# Side-chain preferences of a nanobody against a DUF5071 domain

A tryptophan on one of the target's helices marks the site examined here, with a tyrosine beside it and several acidic residues nearby. The target is a DUF5071 domain-containing protein from Planctomycetia, and the binder is a nanobody. All structures, and all verdicts on whether a swap helps or harms binding, come from computation rather than measurement.

Target sequence: MTIDDDLIIRSKFDCEKVDRLIQRGYPAVAAHIPNMFQWLQDMNWPVAKKLAPFLLSIGEPICPEIRRVFDGDDPIWKYWVIVVLLTQLPPELVQPFRPDLERLATSPTPAEQAELLDEAAADLLDQLDSAPN

Starting nanobody: QVQLVESGGGLVQPGRSLRLSCAASGYLFRVLPFAWYRQAPGKQRELVASINRRGITDYADSVKGRFTISRDNGKNTVYLQMNSLKPEDTAVYYCNVEYLDYWGQGTQVTVSS

Backbone model:
Amino acid sequence: MTIDDDLIIRSKFDCEKVDRLIQRGYPAVAAHIPNMFQWLQDMNWPVAKKLAPFLLSIGEPICPEIRRVFDGDDPIWKYWVIVVLLTQLPPELVQPFRPDLERLATSPTPAEQAELLDEAAADLLDQLDSAPN
Amino acid sequence: QVQLVESGGGLVQPGRSLRLSCAASGYLFRVLPFAWYRQAPGKQRELVASINRRGITDYADSVKGRFTISRDNGKNTVYLQMNSLKPEDTAVYYCNVEYLDYWGQGTQVTVSS
Repeated sequence: MTIDDDLIIRSKFDCEKVDRLIQRGYPAVAAHIPNMFQWLQDMNWPVAKKLAPFLLSIGEPICPEIRRVFDGDDPIWKYWVIVVLLTQLPPELVQPFRPDLERLATSPTPAEQAELLDEAAADLLDQLDSAPN
Repeated sequence: QVQLVESGGGLVQPGRSLRLSCAASGYLFRVLPFAWYRQAPGKQRELVASINRRGITDYADSVKGRFTISRDNGKNTVYLQMNSLKPEDTAVYYCNVEYLDYWGQGTQVTVSS
């Protein structure tokens, strides 16, 4: 699976391109997952609203990109990934992120605390603890 | 999973007020964004008001100054205070976790003489 330059999303308004990505589907668009993820930085963007359900439908193959977001420095992006992806993914796919959630809940940076990531992480941990497999 | 239950709708005369409630169950209430939508017969569903995790609100132009969205994180409840109601406000009102596909069942508001 390689990058198709015609499918790279370059505008927050280009929902036609998102529709083409969705129509082609996974695994054909696997190389585009990183590009799709960058557009989850603001869920007010029209492309983000269409991309989040599609990325959820892919499931486990999106987890490397979730890891990249948590390893990075964008608290707002982390917030949206928690809210629109981790809350809805099967709990077994979320468990590998427990150490990241624990760090956010107990030792947030000031920027992370300003975005309420400690509260979001704590609540998601409670959800995980209440959903045994 | 978040479940939403709306209440507080009814029949009222123009100029009166109603307060809608949306009781949410599940996790993450304090950090989830919420919205109220409405749908009149034969029309598309439209955004009425939204409130984010920090309590920042936004409103449709048609309801600004008359409607107030609020949240009570202690009761896991979102409210819509609707003042100075007009016949044009007649619709089914839906509570929604914004950007997610979690919707309540809706509550009917009818503004009529």

Numbering runs sequentially along each chain and follows no antibody scheme. Each variant is built on, and compared with, the running best, which is initially the starting nanobody.

## CDR3 and CDR1 along the helical face

Tyr99Gly removes a CDR3 ring that rests against target Met43, Asn44, Lys49 and Trp80 and hydrogen-bonds to Asn44. Against the target, the swap makes for a worse binder in the prediction. Gly99 only grazes Met43 and Lys49, so the likely cost is leaving this patch, including the Trp80 ring, uncovered.

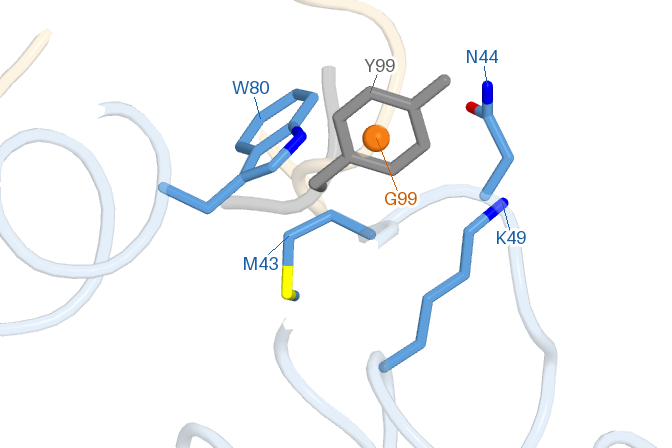
Tyr99Gly beside target Met43, Asn44, Lys49 and Trp80, with the old side chain in gray, the new one in orange and target residues in blue. In every panel, a dashed line is a polar contact in that particular model; the text goes by what most predictions agree on, which may be fewer bonds.

Tyr27Gly and Leu28Met are made together in CDR1. Tyr27 lies along target Asp126, Gln127 and Ser130, with a hydrogen bond to Ser130, while Leu28 touches Thr87 and Asp123. The binder with both swaps is predicted to bind about as avidly as the running best, and neither is kept. Gly27 has no lasting contact with the target, and Met28 retains only Asp123. The tyrosine's contacts may be dispensable, although compensation by methionine cannot be excluded.

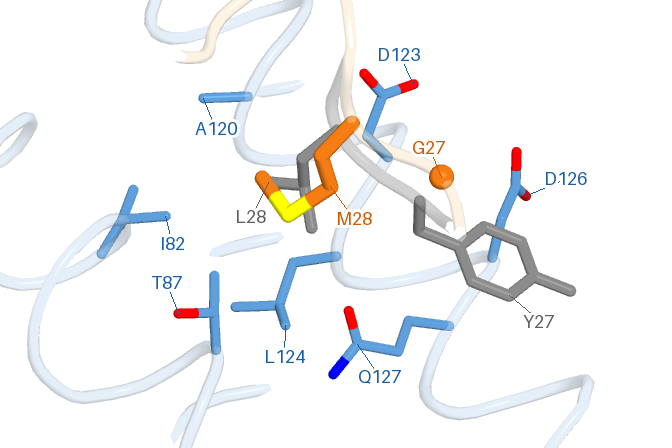
Tyr27Gly and Leu28Met with target Ile82, Thr87, Ala120, Asp123, Leu124, Asp126 and Gln127.

Arg30Leu and Pro33Tyr also pair up in CDR1, where Arg30 forms a salt bridge with target Glu119 and Pro33 brushes Tyr79 and Val83. Together they are expected to weaken binding. Leu30 makes only glancing contact with Leu116 and Glu119, whereas Tyr33 settles against Tyr79 and Trp80, and binder Arg53 adds contact with Glu115. Losing the charge pair or the proline's backbone restraint could outweigh the new aromatic contacts, but this variant cannot separate the two.

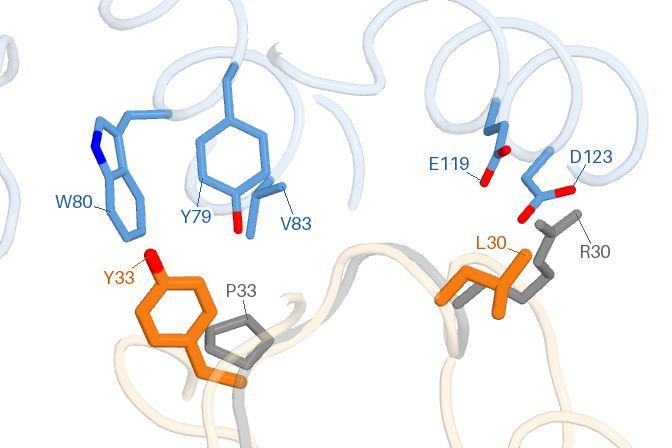
Arg30Leu and Pro33Tyr with target Tyr79, Trp80, Val83, Glu119 and Asp123.

Leu100Gly deletes the CDR3 side chain that covers target Val84. This swap in the binder is expected to lower affinity sharply. Gly100 is left skimming Gln88, and the neighboring binder Tyr99 loses its packing against Asn44. Leucine probably both buries a hydrophobic spot and steadies the loop, which a flexible glycine would do poorly.

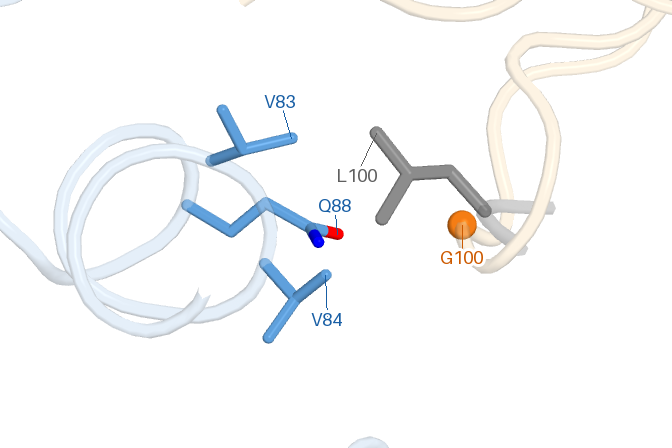
Leu100Gly with target Val83, Val84 and Gln88.

## CDR2 at Glu115

Arg53Ser shortens a residue that lies against target Tyr79 and Leu116, forms a salt bridge with Glu115 and hydrogen-bonds to that glutamate's backbone. Predicted target engagement is greatly reduced relative to the running best. Ser53 hardly reaches Tyr79 or Leu116 and loses the bonds to Glu115. Arginine appears to do two jobs here, covering nonpolar surface with its long stem and answering an acid with its charged tip.

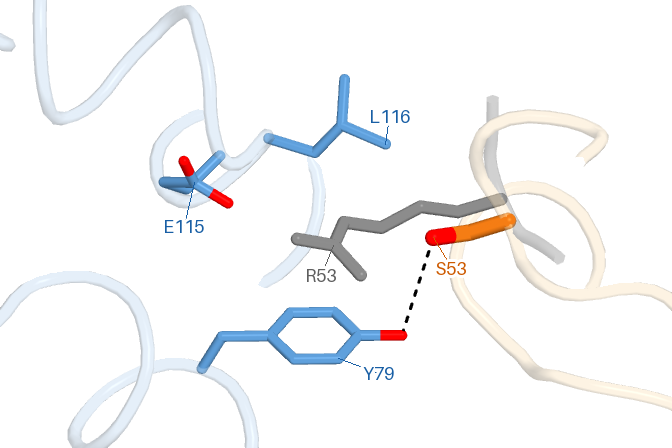
Arg53Ser with target Tyr79, Glu115 and Leu116.

Next door, Arg54Lys replaces an arginine that also pairs with target Glu115 and donates a hydrogen bond to the backbone of Ala114. In the model, the swap makes for a better binder, and this variant becomes the running best. Lys54 gives up the Ala114 bond but keeps the salt bridge and lies closely against Glu115. The slimmer cation may fit more easily beside Arg53, though the contacts do not establish this.

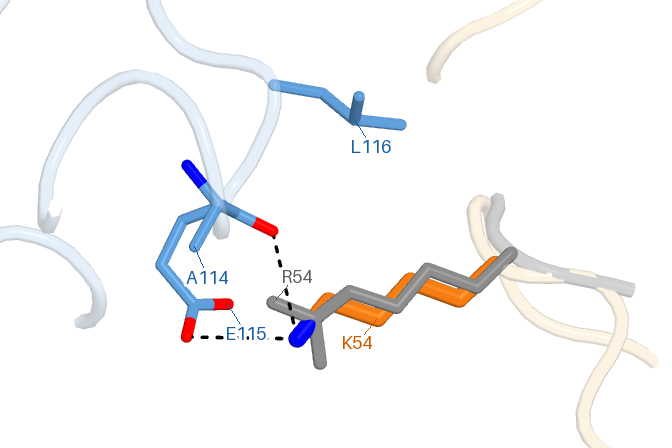
Arg54Lys with target Ala114, Glu115 and Leu116.

## The surfaces around Trp80 and Asp123

Pro33Lys alters a proline that, in the new running best, rests on target Trp80. The binder with this swap should, by the computation, bind less avidly than the running best. Lys33 loses Trp80 and only brushes Asn44. Binder Tyr27 also shifts, leaving Asp126 and Ser130 for Asp123, Leu124 and a hydrogen bond to the Thr87 backbone. That distant change suggests proline helps set the shape of CDR1, which would also fit the result with Pro33Tyr.

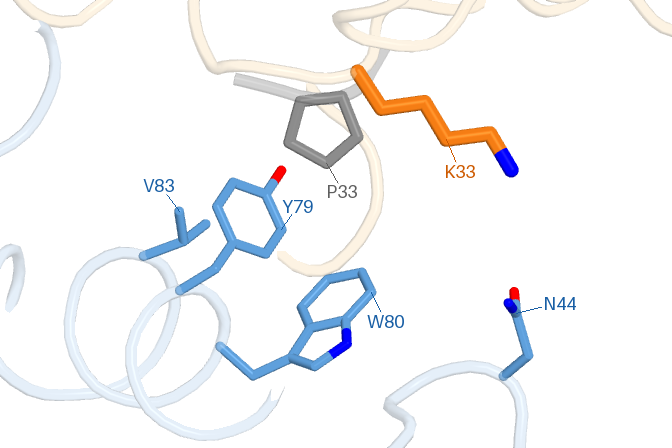
Pro33Lys with target Asn44, Tyr79, Trp80 and Val83.

Leu28Phe and Tyr99Phe change two loops at once. Leu28 touches target Thr87 and Asp123, and Tyr99 covers Met43, Asn44, Lys49 and Trp80 while hydrogen-bonding to Asn44. The pair is expected to improve binding, and both swaps join Lys54 in the running best.

Phe28 keeps the leucine's partners, extends to Leu124 and Gln127, and hydrogen-bonds to Asp123 through its backbone. Phe99 covers the same patch as tyrosine without the hydrogen bond. Elsewhere, binder Val31 gains target Leu116, while packing loosens between Tyr27 and Ser130, Lys54 and Glu115, and Tyr102 and Gln88. Fuller coverage by Phe28 is a plausible source of the gain, but neither swap is tested alone.

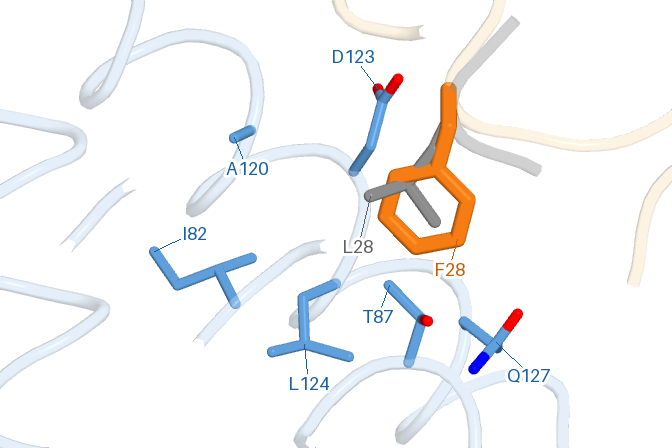
Leu28Phe with target Ile82, Thr87, Ala120, Asp123, Leu124 and Gln127.

## CDR2 near Tyr79 and away from the target

Arg53His puts a small ring in place of the arginine that spans target Tyr79, Leu116 and Glu115. The swap is expected to lower affinity for the target. His53 touches the same residues and hydrogen-bonds to Tyr79 and to both the side chain and backbone of Glu115, but it forms no salt bridge. Binder Arg30 and Tyr102 also gain contacts, with Glu119 and Gln88 respectively. Histidine is mostly uncharged at neutral pH, and the added contacts apparently do not make up for the missing charge.

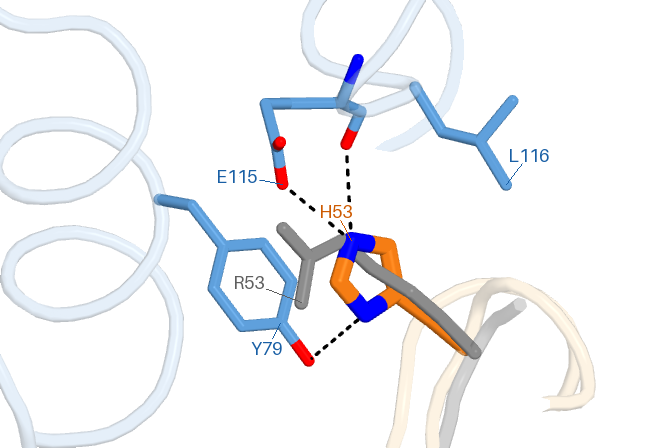
Arg53His with target Tyr79, Glu115 and Leu116.

Ile56Tyr enlarges a CDR2 residue that has no persistent contact with the target. Modelled target engagement is comparable to that of the running best, so Ile56 stays. Tyr56 finds no partner either, and the position probably lies too far from the interface for a ring to contribute.

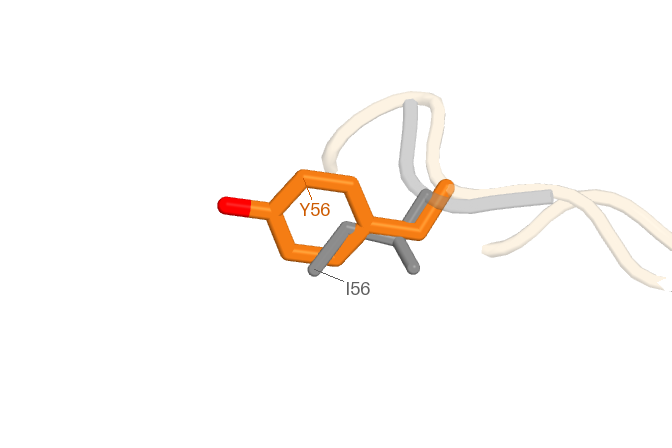
Ile56 replaced by tyrosine, with no target residue close enough to be drawn.

Arg53Asn offers a neutral amide in place of the arginine bonded to target Glu115 and lying against Tyr79 and Leu116. Against the target, it makes for a worse predicted binder. Asn53 preserves contact with Tyr79 and Leu116 but drops the bonds to Glu115. The series suggests that both roles count: histidine and asparagine keep the packing and lose the charge, while serine loses both and fares worst.

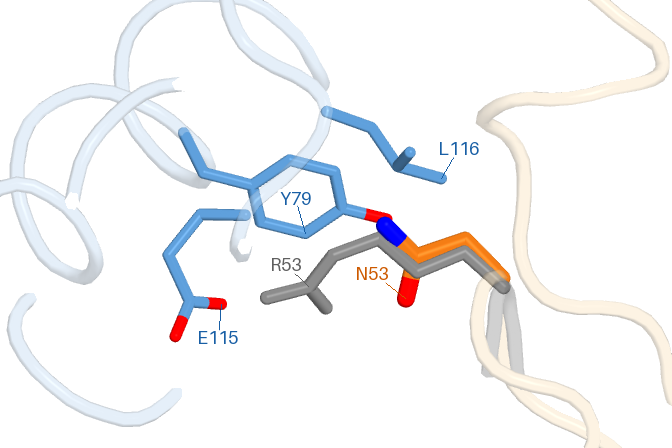
Arg53Asn with target Tyr79, Glu115 and Leu116.

## The middle of CDR1 and the Trp80 patch

Val31Ile adds a carbon to a residue that touches target Leu116, Glu119 and Ala120 and hydrogen-bonds to Tyr79 through its backbone. The binder with isoleucine is predicted to bind about as avidly as the running best, and valine is retained. Ile31 keeps everything except the Leu116 contact. The backbone bond does not depend on the side chain, and the extra bulk seems to find nothing useful to fill.

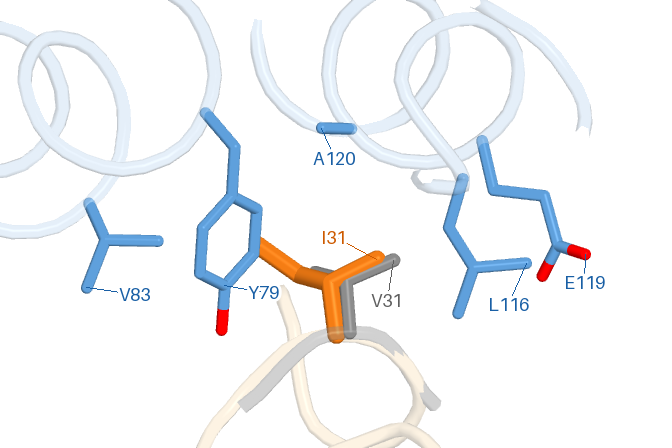
Val31Ile with target Tyr79, Val83, Leu116, Glu119 and Ala120.

Val31Ala and Phe99Gln trim that same valine, beside target Leu116, Glu119 and Ala120, and replace the ring over Met43, Asn44, Lys49 and Trp80. The combination is expected to weaken binding severely. Ala31 keeps its backbone bond to Tyr79 but otherwise touches only Ala120. Gln99 meets Met43 and Trp80 and hydrogen-bonds to Asn44, yet loses Lys49. Binder Phe28 also loses Gln127 and its bond to Asp123, and Arg30 moves its salt bridge from Glu119 to Asp123. Reduced nonpolar coverage in both loops is a likely cause, with each swap's share unknown.

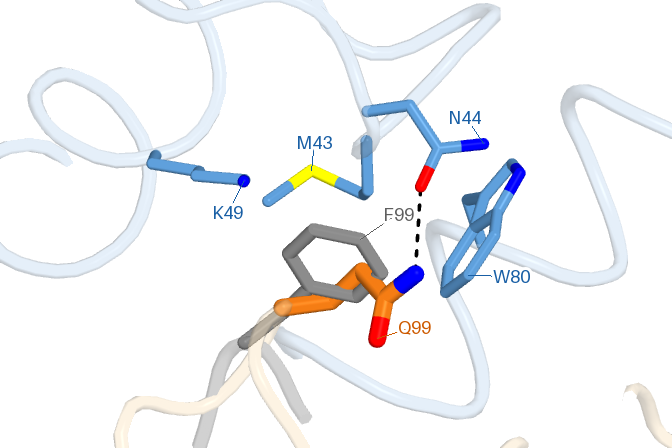
Phe99Gln with target Met43, Asn44, Lys49 and Trp80.

Phe28Gly and Phe99Leu remove two rings, one against target Thr87, Asp123, Leu124 and Gln127, the other against Met43, Asn44, Lys49 and Trp80. These swaps are expected to lower affinity greatly. Gly28 scarcely meets Asp123, whereas Leu99 keeps all its predecessor's partners but Asn44. Binder Tyr27 moves toward the vacated surface at Thr87 and Leu124, abandoning Asp126, Gln127 and Ser130. The larger contact loss is at position 28, though the leucine may also carry a cost.

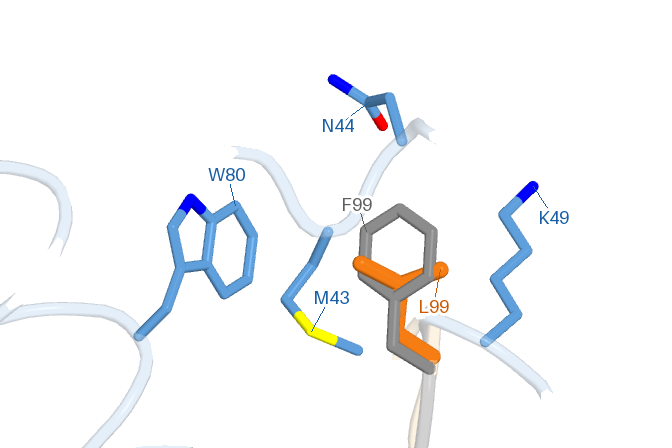
Phe99Leu with target Met43, Asn44, Lys49 and Trp80.

Leu32Phe enlarges a CDR1 residue that only skims target Tyr79 and Val83. Predicted target engagement is improved relative to the running best, and the swap is kept. Phe32 sits firmly on Val83, binder Tyr102 gains a hydrogen bond to Gln88, and Val31 loses contact with Leu116. The ring probably closes a gap over hydrophobic surface that leucine leaves open.

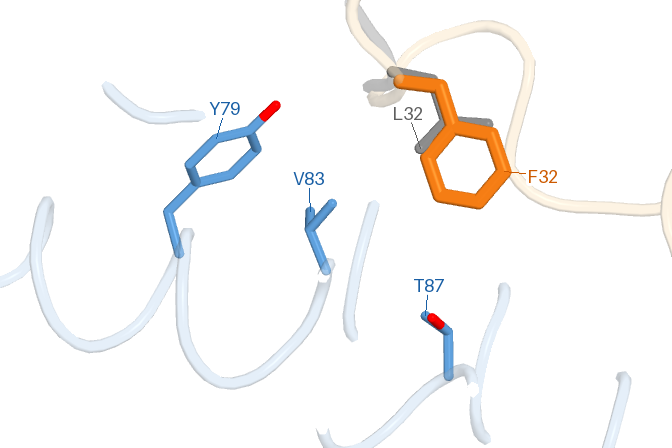
Leu32Phe with target Tyr79, Val83 and Thr87.

## The complete interface

The best design overall carries Leu28Phe, Leu32Phe, Arg54Lys and Tyr99Phe. It is predicted to bind far better than the starting nanobody, and its interface is modelled with confidence.

Final nanobody: QVQLVESGGGLVQPGRSLRLSCAASGYFFRVFPFAWYRQAPGKQRELVASINRKGITDYADSVKGRFTISRDNGKNTVYLQMNSLKPEDTAVYYCNVEFLDYWGQGTQVTVSS

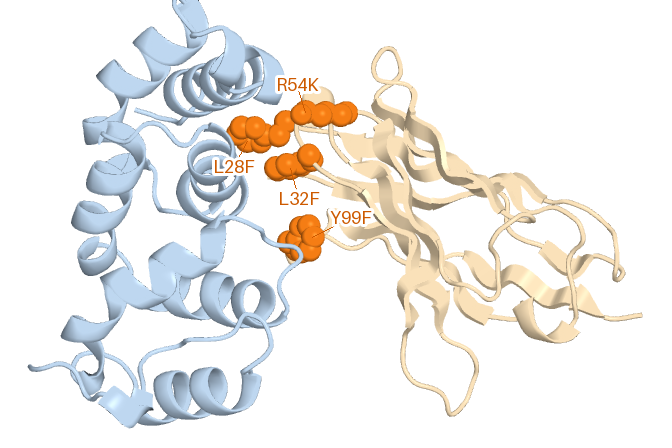
The whole final complex, with the target in pale blue, the binder in pale orange and side chains that differ from the start as orange spheres.

The predictions favor a binder that covers the target's nonpolar patches and meets Glu115 with positive charge. Coverage comes from Phe32 over target Val83, Leu100 over Val84, an aromatic ring at 99 against Met43 and Trp80, and Phe28 between Thr87 and Leu124. The evidence for phenylalanine at 28 and 99 rests on paired swaps. At Glu115, the preference is for arginine at binder position 53, where it also covers Tyr79 and Leu116, and lysine at 54.

In CDR1, the predictions support keeping Pro33, valine or isoleucine at 31 and, less certainly, Arg30 opposite Glu119. Positions 27 and 56 appear more tolerant. They disfavor glycine at 99 or 100, lysine at 33, and shorter, uncharged residues at 53, even one that adds hydrogen bonds.